Side-chain replacements in a nanobody against an ArsR-type protein

The target was an HTH arsR-type domain-containing protein from the Parcubacteria group.

Target sequence: MQKLEKAFKALANTKRLQIIRFLLKNKGMSVGEIAEEIETSLKSTSKHLLTLYHAEFLEKDRVHGLTLYNLSGNLGDVERMAVNSIQKHKG

Starting nanobody, numbered sequentially rather than by an antibody scheme: QVQLVESGGGLVQAGGSLRLSCAASGFPIIYGYFAWYRQAPGKEREWVAAIRGRNGRTKYADSVKGRFTISRDNAKNTVYLQMNSLKPEDTAVYYCYVIIDGKYWGQGTQVTVSA

All structures and outcomes described here were predicted by a model, and none was verified by experiment.

Trial 1 made the replacements I30Y in the binder's CDR1 and R52E in its CDR2. The starting nanobody, which served as the parent sequence, could not be placed reliably on the target, so its residues had no assignable contacts. The pair was computed to be unfavorable. The variant also lacked a dependable pose, leaving no way to tell whether the added ring or the reversed charge was responsible.

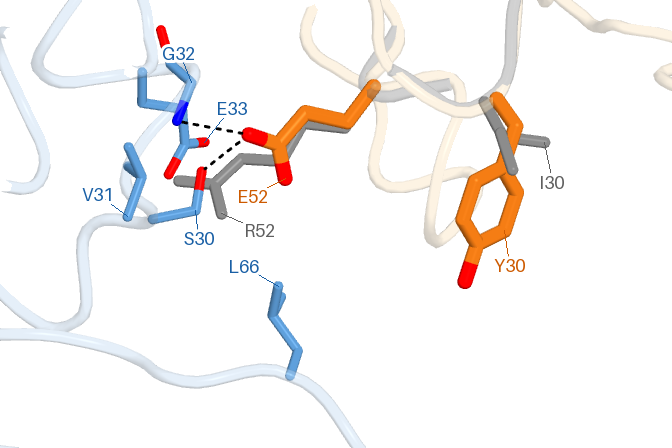
Binder replacements I30Y and R52E near target S30, E33 and L66, with the old binder laid onto the new pose, old side chains in gray, new ones in orange and target residues in blue. Here and below, any dashes link polar atoms that lie close in one sampled model; the description keeps to bonds found in a majority of the models.

Trial 2 combined F27V in CDR1 with K59P in CDR2, again at positions with no known partners. The calculation disfavored it, and the binder's placement remained uncertain. Valine removed an aromatic ring and proline restricted the backbone, either of which might have disturbed the loops.

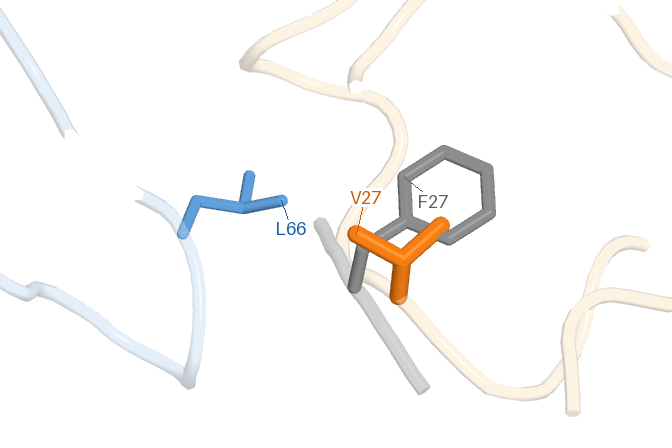
Binder replacement F27V beside target L66.

In trial 3, Y31R and R52Y exchanged an aromatic and a positive side chain between CDR1 and CDR2. This exchange was computed to be unfavorable. No trustworthy pose emerged to explain why, although the unchanged composition suggested that the location of these groups mattered.

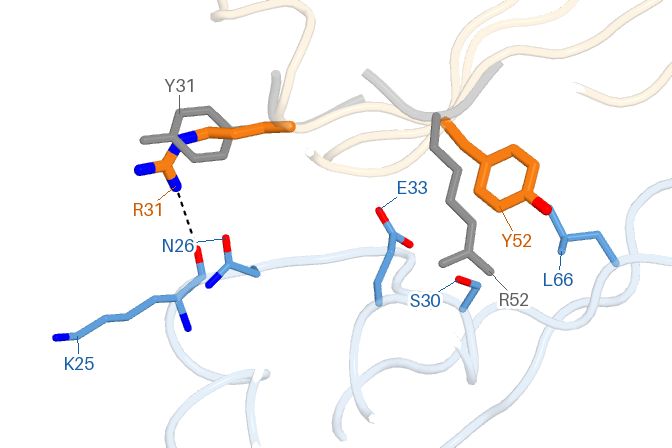
Binder replacements Y31R and R52Y near target K25, N26, S30 and E33, with the old binder laid onto the new pose.

Trial 4 replaced two CDR1 tyrosines, whose contacts were unknown, with smaller residues through Y31S and Y33L. The result was computed to be roughly neutral, and the parent sequence was retained. In the variant, binder S31 made a backbone hydrogen bond to target S30, and binder L33 rested against target E36. Smaller side chains may have let the loop settle, but having definable contacts did not by itself make a better design.

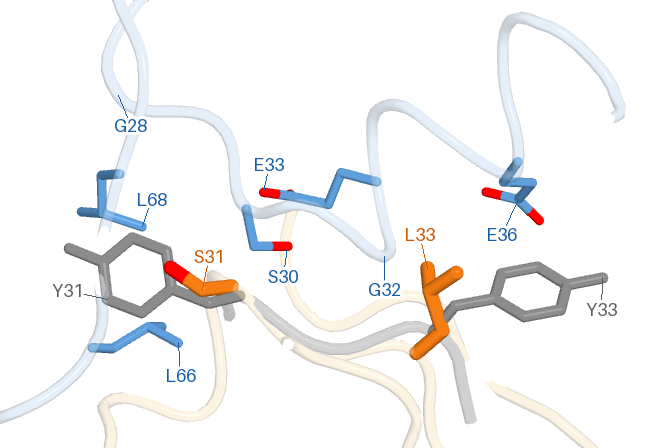
Binder replacements Y31S and Y33L with target S30, E36, L66 and L68.

Trial 5 turned two positive CDR2 residues of unknown role into tyrosines, through R52Y and K59Y. It was disfavored by the calculation and yielded no reliable complex. Every variant lacking binder R52 had so far fared worse, which hinted that the arginine was useful, though it had never been changed alone.

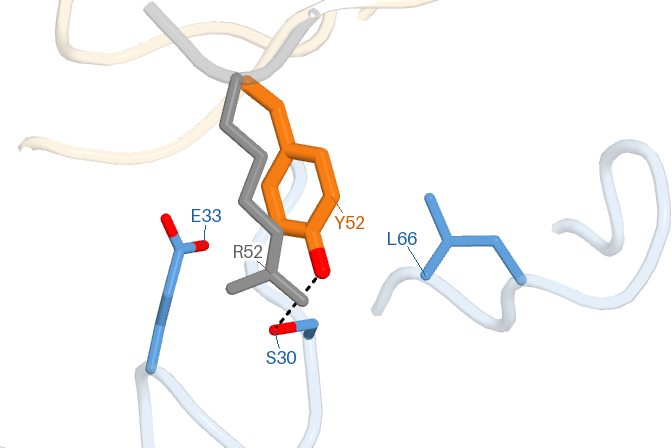
Binder replacement R52Y near target S30, E33 and L66, with the old binder superimposed on the new pose.

Trial 6 introduced acidic side chains through Y33E in CDR1 and R54D in CDR2, where the old residues had no established partners. These replacements were computed to be unfavorable. The pose stayed unresolved, so repulsion from acidic target residues was only a conjecture.

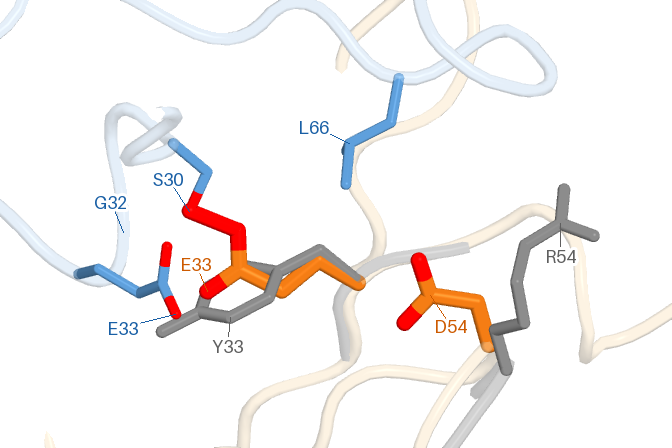
Binder replacements Y33E and R54D near target S30, G32 and E33, with the old binder laid onto the new pose.

Trial 7 paired P28E in CDR1 with R54K in CDR2, still without contacts to judge from. The calculation disfavored the pair and gave no firm placement. Lysine preserved the positive charge, so the cost may have come from losing arginine's particular hydrogen-bonding geometry or from trading a rigid proline for an acid.

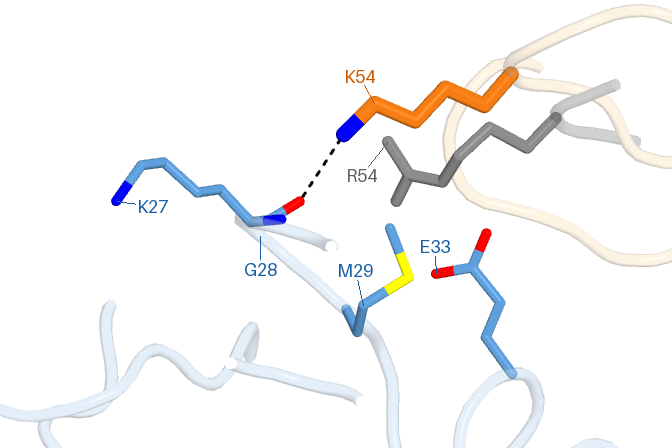
Binder replacement R54K with target K27, G28, M29 and E33.

Trial 8 changed two adjacent CDR3 isoleucines, likewise without assigned contacts, through I99L and I100V. This was computed to be favorable, and the variant became the parent sequence. The binder now had a defined pose, with its L99 packed against target G32 and L42. Binder V100 touched target L66 and formed a backbone-to-backbone hydrogen bond with target G32. Because glycine has no side chain, it allows a close approach, and reshaping the hydrophobic pair plausibly helped CDR3 lie against it. Neither replacement was tested separately.

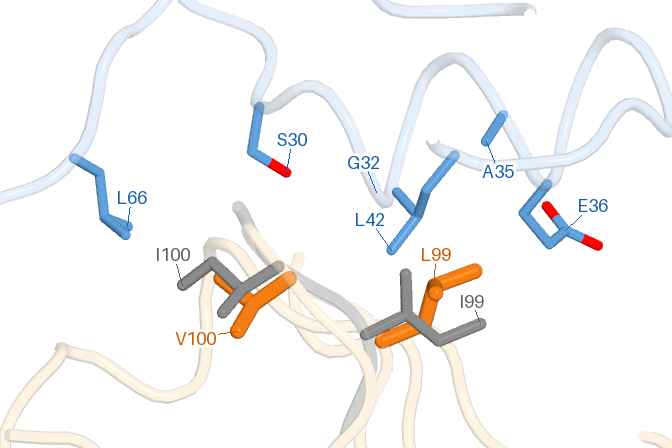
Binder replacements I99L and I100V with target G32, L42 and L66.

Trial 9 made F27L and P28D in CDR1. In the parent sequence, binder F27 lay against target L66, and binder P28 against target H64. The calculation strongly disfavored the change. The binder could no longer be placed with confidence. Leucine may have covered target L66 less well than the phenyl ring, while aspartate lacked both the nonpolar surface and the stiffness of proline.

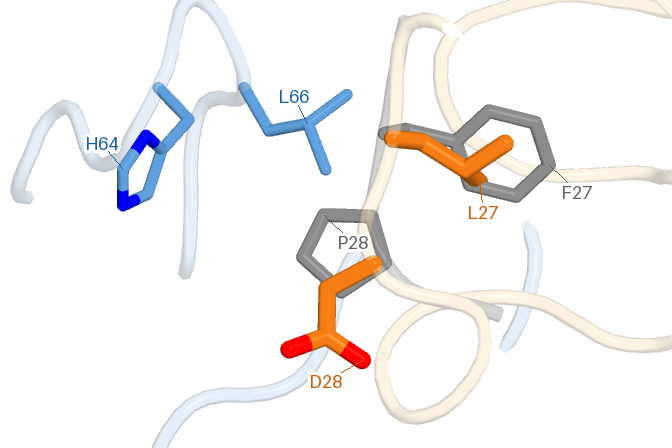
Binder replacements F27L and P28D beside target H64 and L66.

Trial 10 combined Y33I in CDR1 with V100I, which restored the original CDR3 residue. Binder Y33 had touched target E36, while binder V100 had contacted target L66 and the backbone of target G32. The combination was favored by the calculation, and both replacements were carried forward. Binder I33 packed against target E33 as well as E36, and binder I100 kept the contacts that valine had made, as expected for a hydrogen bond involving only backbone atoms. A compact, branched side chain at position 33 may have fitted the nonpolar stems of the two glutamates better than tyrosine. The result also showed that valine at position 100 was not required for a defined pose.

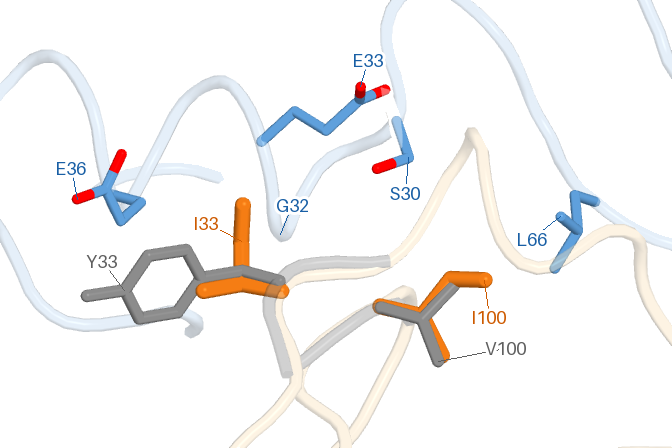
Binder replacements Y33I and V100I with target G32, E33, E36 and L66.

Trial 11 made CDR2 more acidic with N55D and R57E. Neither old residue had a persistent contact with the target. The pair was computed to be highly unfavorable. The binder adopted a different pose, in which its D55 sat near the like-charged target E33 and its E57 lay against target L66. The large shift in charge may have made the loop a poor neighbor for the target's glutamates, since electrostatic forces do not require direct contact.

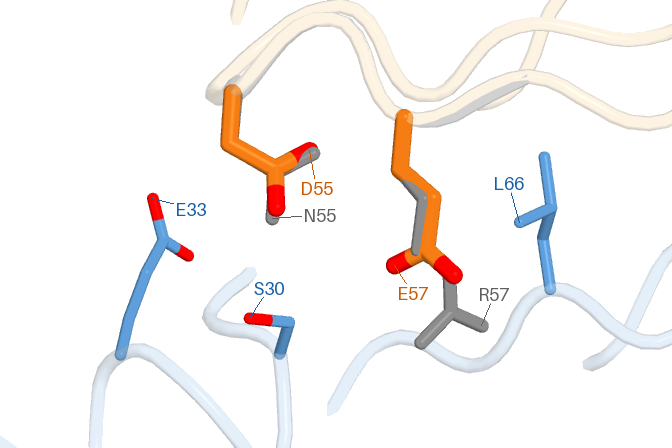
Binder replacements N55D and R57E near target S30, E33 and L66, with the old binder overlaid on the new pose.

Trial 12 introduced L99Y and D101N into CDR3. Binder L99 had packed against target G32 and L42, and binder D101 against target L66. This variant was strongly disfavored by the calculation, and no dependable pose remained. Tyrosine was possibly too bulky or polar for the space that leucine filled, although losing the negative charge at position 101 could also have contributed.

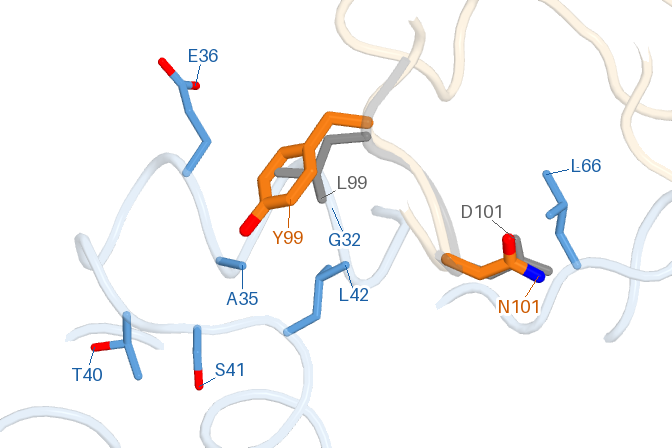
Binder replacements L99Y and D101N with target G32, E36, L42 and L66.

Trial 13 tested L99M and D101S, altering the same binder residues that met target G32, L42 and L66. The outcome was computed to be very unfavorable. In a changed pose, binder M99 lay against target D61, R62, V63 and L68, while binder S101 only grazed target N70. Methionine is hydrophobic but unbranched, so the original fit may have depended on leucine's shape. However, both this trial and the previous one removed binder D101, and its loss was an equally consistent explanation.

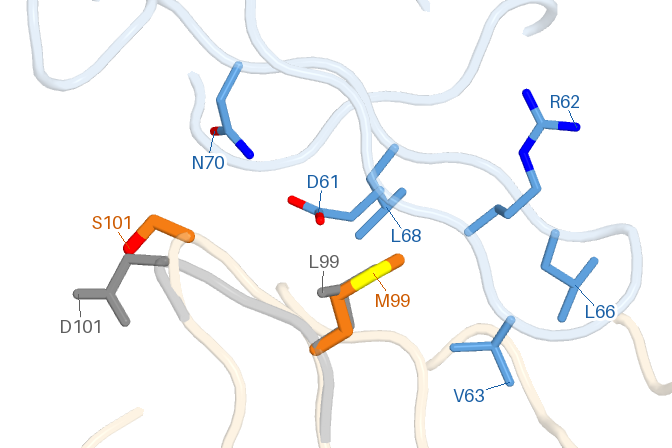
Binder replacements L99M and D101S near target D61, R62, V63, L68 and N70, with the old binder laid onto the new pose.

Trial 14 joined N55D in CDR2 with K103E in CDR3. Binder N55 had no lasting target contact, and binder K103 only brushed target L42. The calculation favored this pair, and both replacements entered the parent sequence. Binder D55 still had no steady partner and binder E103 remained at the fringe of target L42, so the contacts did not explain the gain. Since D55 was accommodated here, the loss in trial 11 more likely arose from R57E or from the two CDR2 replacements together.

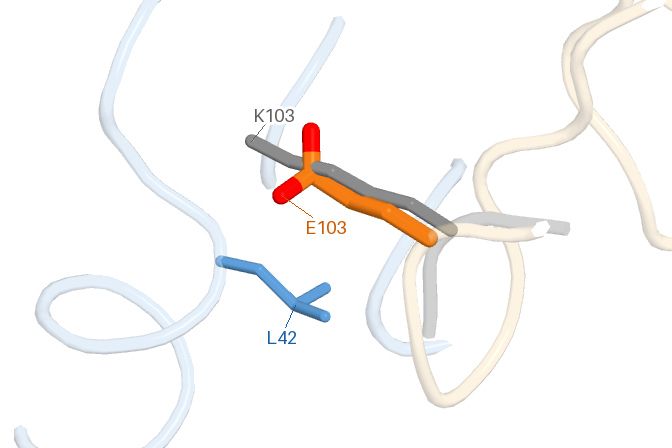
Binder replacement K103E beside target L42.

Trial 15 made G32A and F34L on either side of binder I33 in CDR1. Neither old residue consistently touched the target. The replacements were computed to be favorable and were kept. The new residues made no steady target contacts either, but binder R54 in CDR2 gained a hydrogen bond to the backbone of target K27. The benefit was probably indirect: alanine limits backbone freedom, and leucine could have adjusted the packing beneath the loops. Their separate effects were unknown.

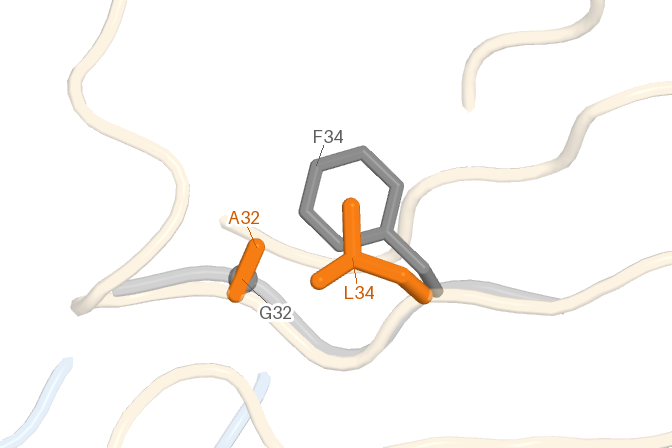
Binder replacements G32A and F34L, with no target residue near enough to be drawn.

Trial 16 combined R52F in CDR2 with I100D in CDR3. Binder R52 had formed salt bridges with target E36 and E37, while binder I100 had packed against target L66 and bonded to the backbone of target G32. The calculation disfavored this by a wide margin, and the pose became uncertain. Phenylalanine could not pair with the glutamates, and aspartate was a poor substitute for a hydrophobic side chain beside leucine. Either mismatch might have been enough.

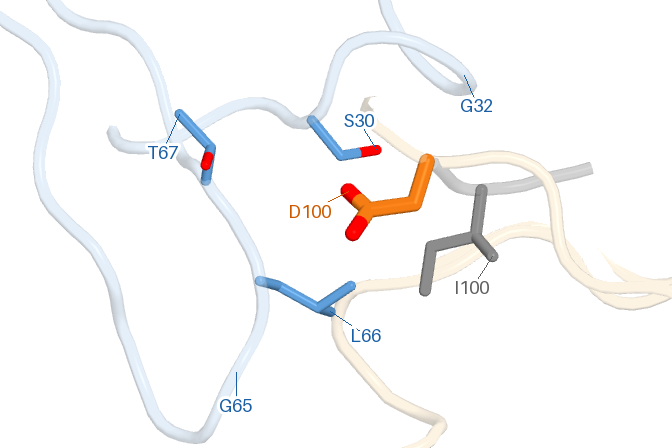
Binder replacement I100D with target S30, G32 and L66.

Trial 17 made Y31R and I33V in CDR1. Binder Y31 had covered target V63, L66 and L68 and made a backbone hydrogen bond to target S30, while binder I33 had rested on target E33 and E36. The variant was computed to be strongly unfavorable. It had no reliable placement, probably because charged, flexible arginine could not replace an aromatic ring on that hydrophobic patch. The shorter valine may also have lost some packing.

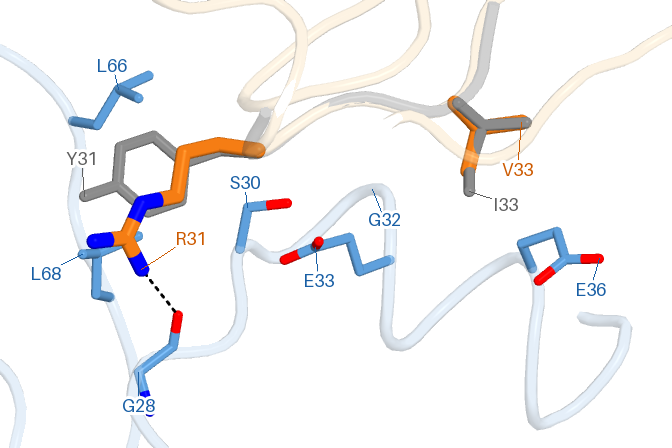
Binder replacements Y31R and I33V with target S30, E33, E36, L66 and L68.

The best design overall was the parent sequence established in trial 15, which differed from the start by G32A, Y33I, F34L, N55D, I99L and K103E. It was strongly favored by the calculation over the starting nanobody, and its interface was predicted with confidence.

Final sequence: QVQLVESGGGLVQAGGSLRLSCAASGFPIIYAILAWYRQAPGKEREWVAAIRGRDGRTKYADSVKGRFTISRDNAKNTVYLQMNSLKPEDTAVYYCYVLIDGEYWGQGTQVTVSA

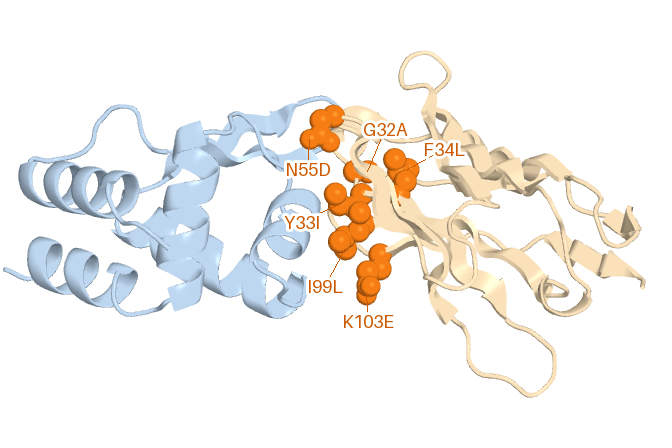
The whole final complex, with the target in pale blue, the binder in pale orange and side chains that differ from the start as orange spheres.

The predictions favored a binder that covered the target's hydrophobic residues while offering positive charge to its glutamates. On the hydrophobic side, this meant an aromatic residue at binder position 31 over target V63, L66 and L68, with proline at binder position 28 against target H64. In CDR3, it meant leucine at position 99 against target G32 and L42, followed by isoleucine or valine, which touched target L66 and bonded through its backbone to target G32. Binder D101 also lay against target L66.

On the acidic side, the favored design kept arginines at binder positions 52 and 54. The first paired with target E36 and E37. The second paired with target E33, packed against target M29 and hydrogen-bonded to the backbone of target K27 and G28. A compact isoleucine at binder position 33 rested against target E33 and E36, flanked by an alanine and a leucine that appeared to help indirectly.

The predictions argued against variants that removed either arginine, made binder positions 55 and 57 acidic together, put a charge at binder position 28, 31 or 100, or replaced binder L99 and D101 together. Because every trial changed two residues, these preferences were better supported as combinations than as rules for single positions.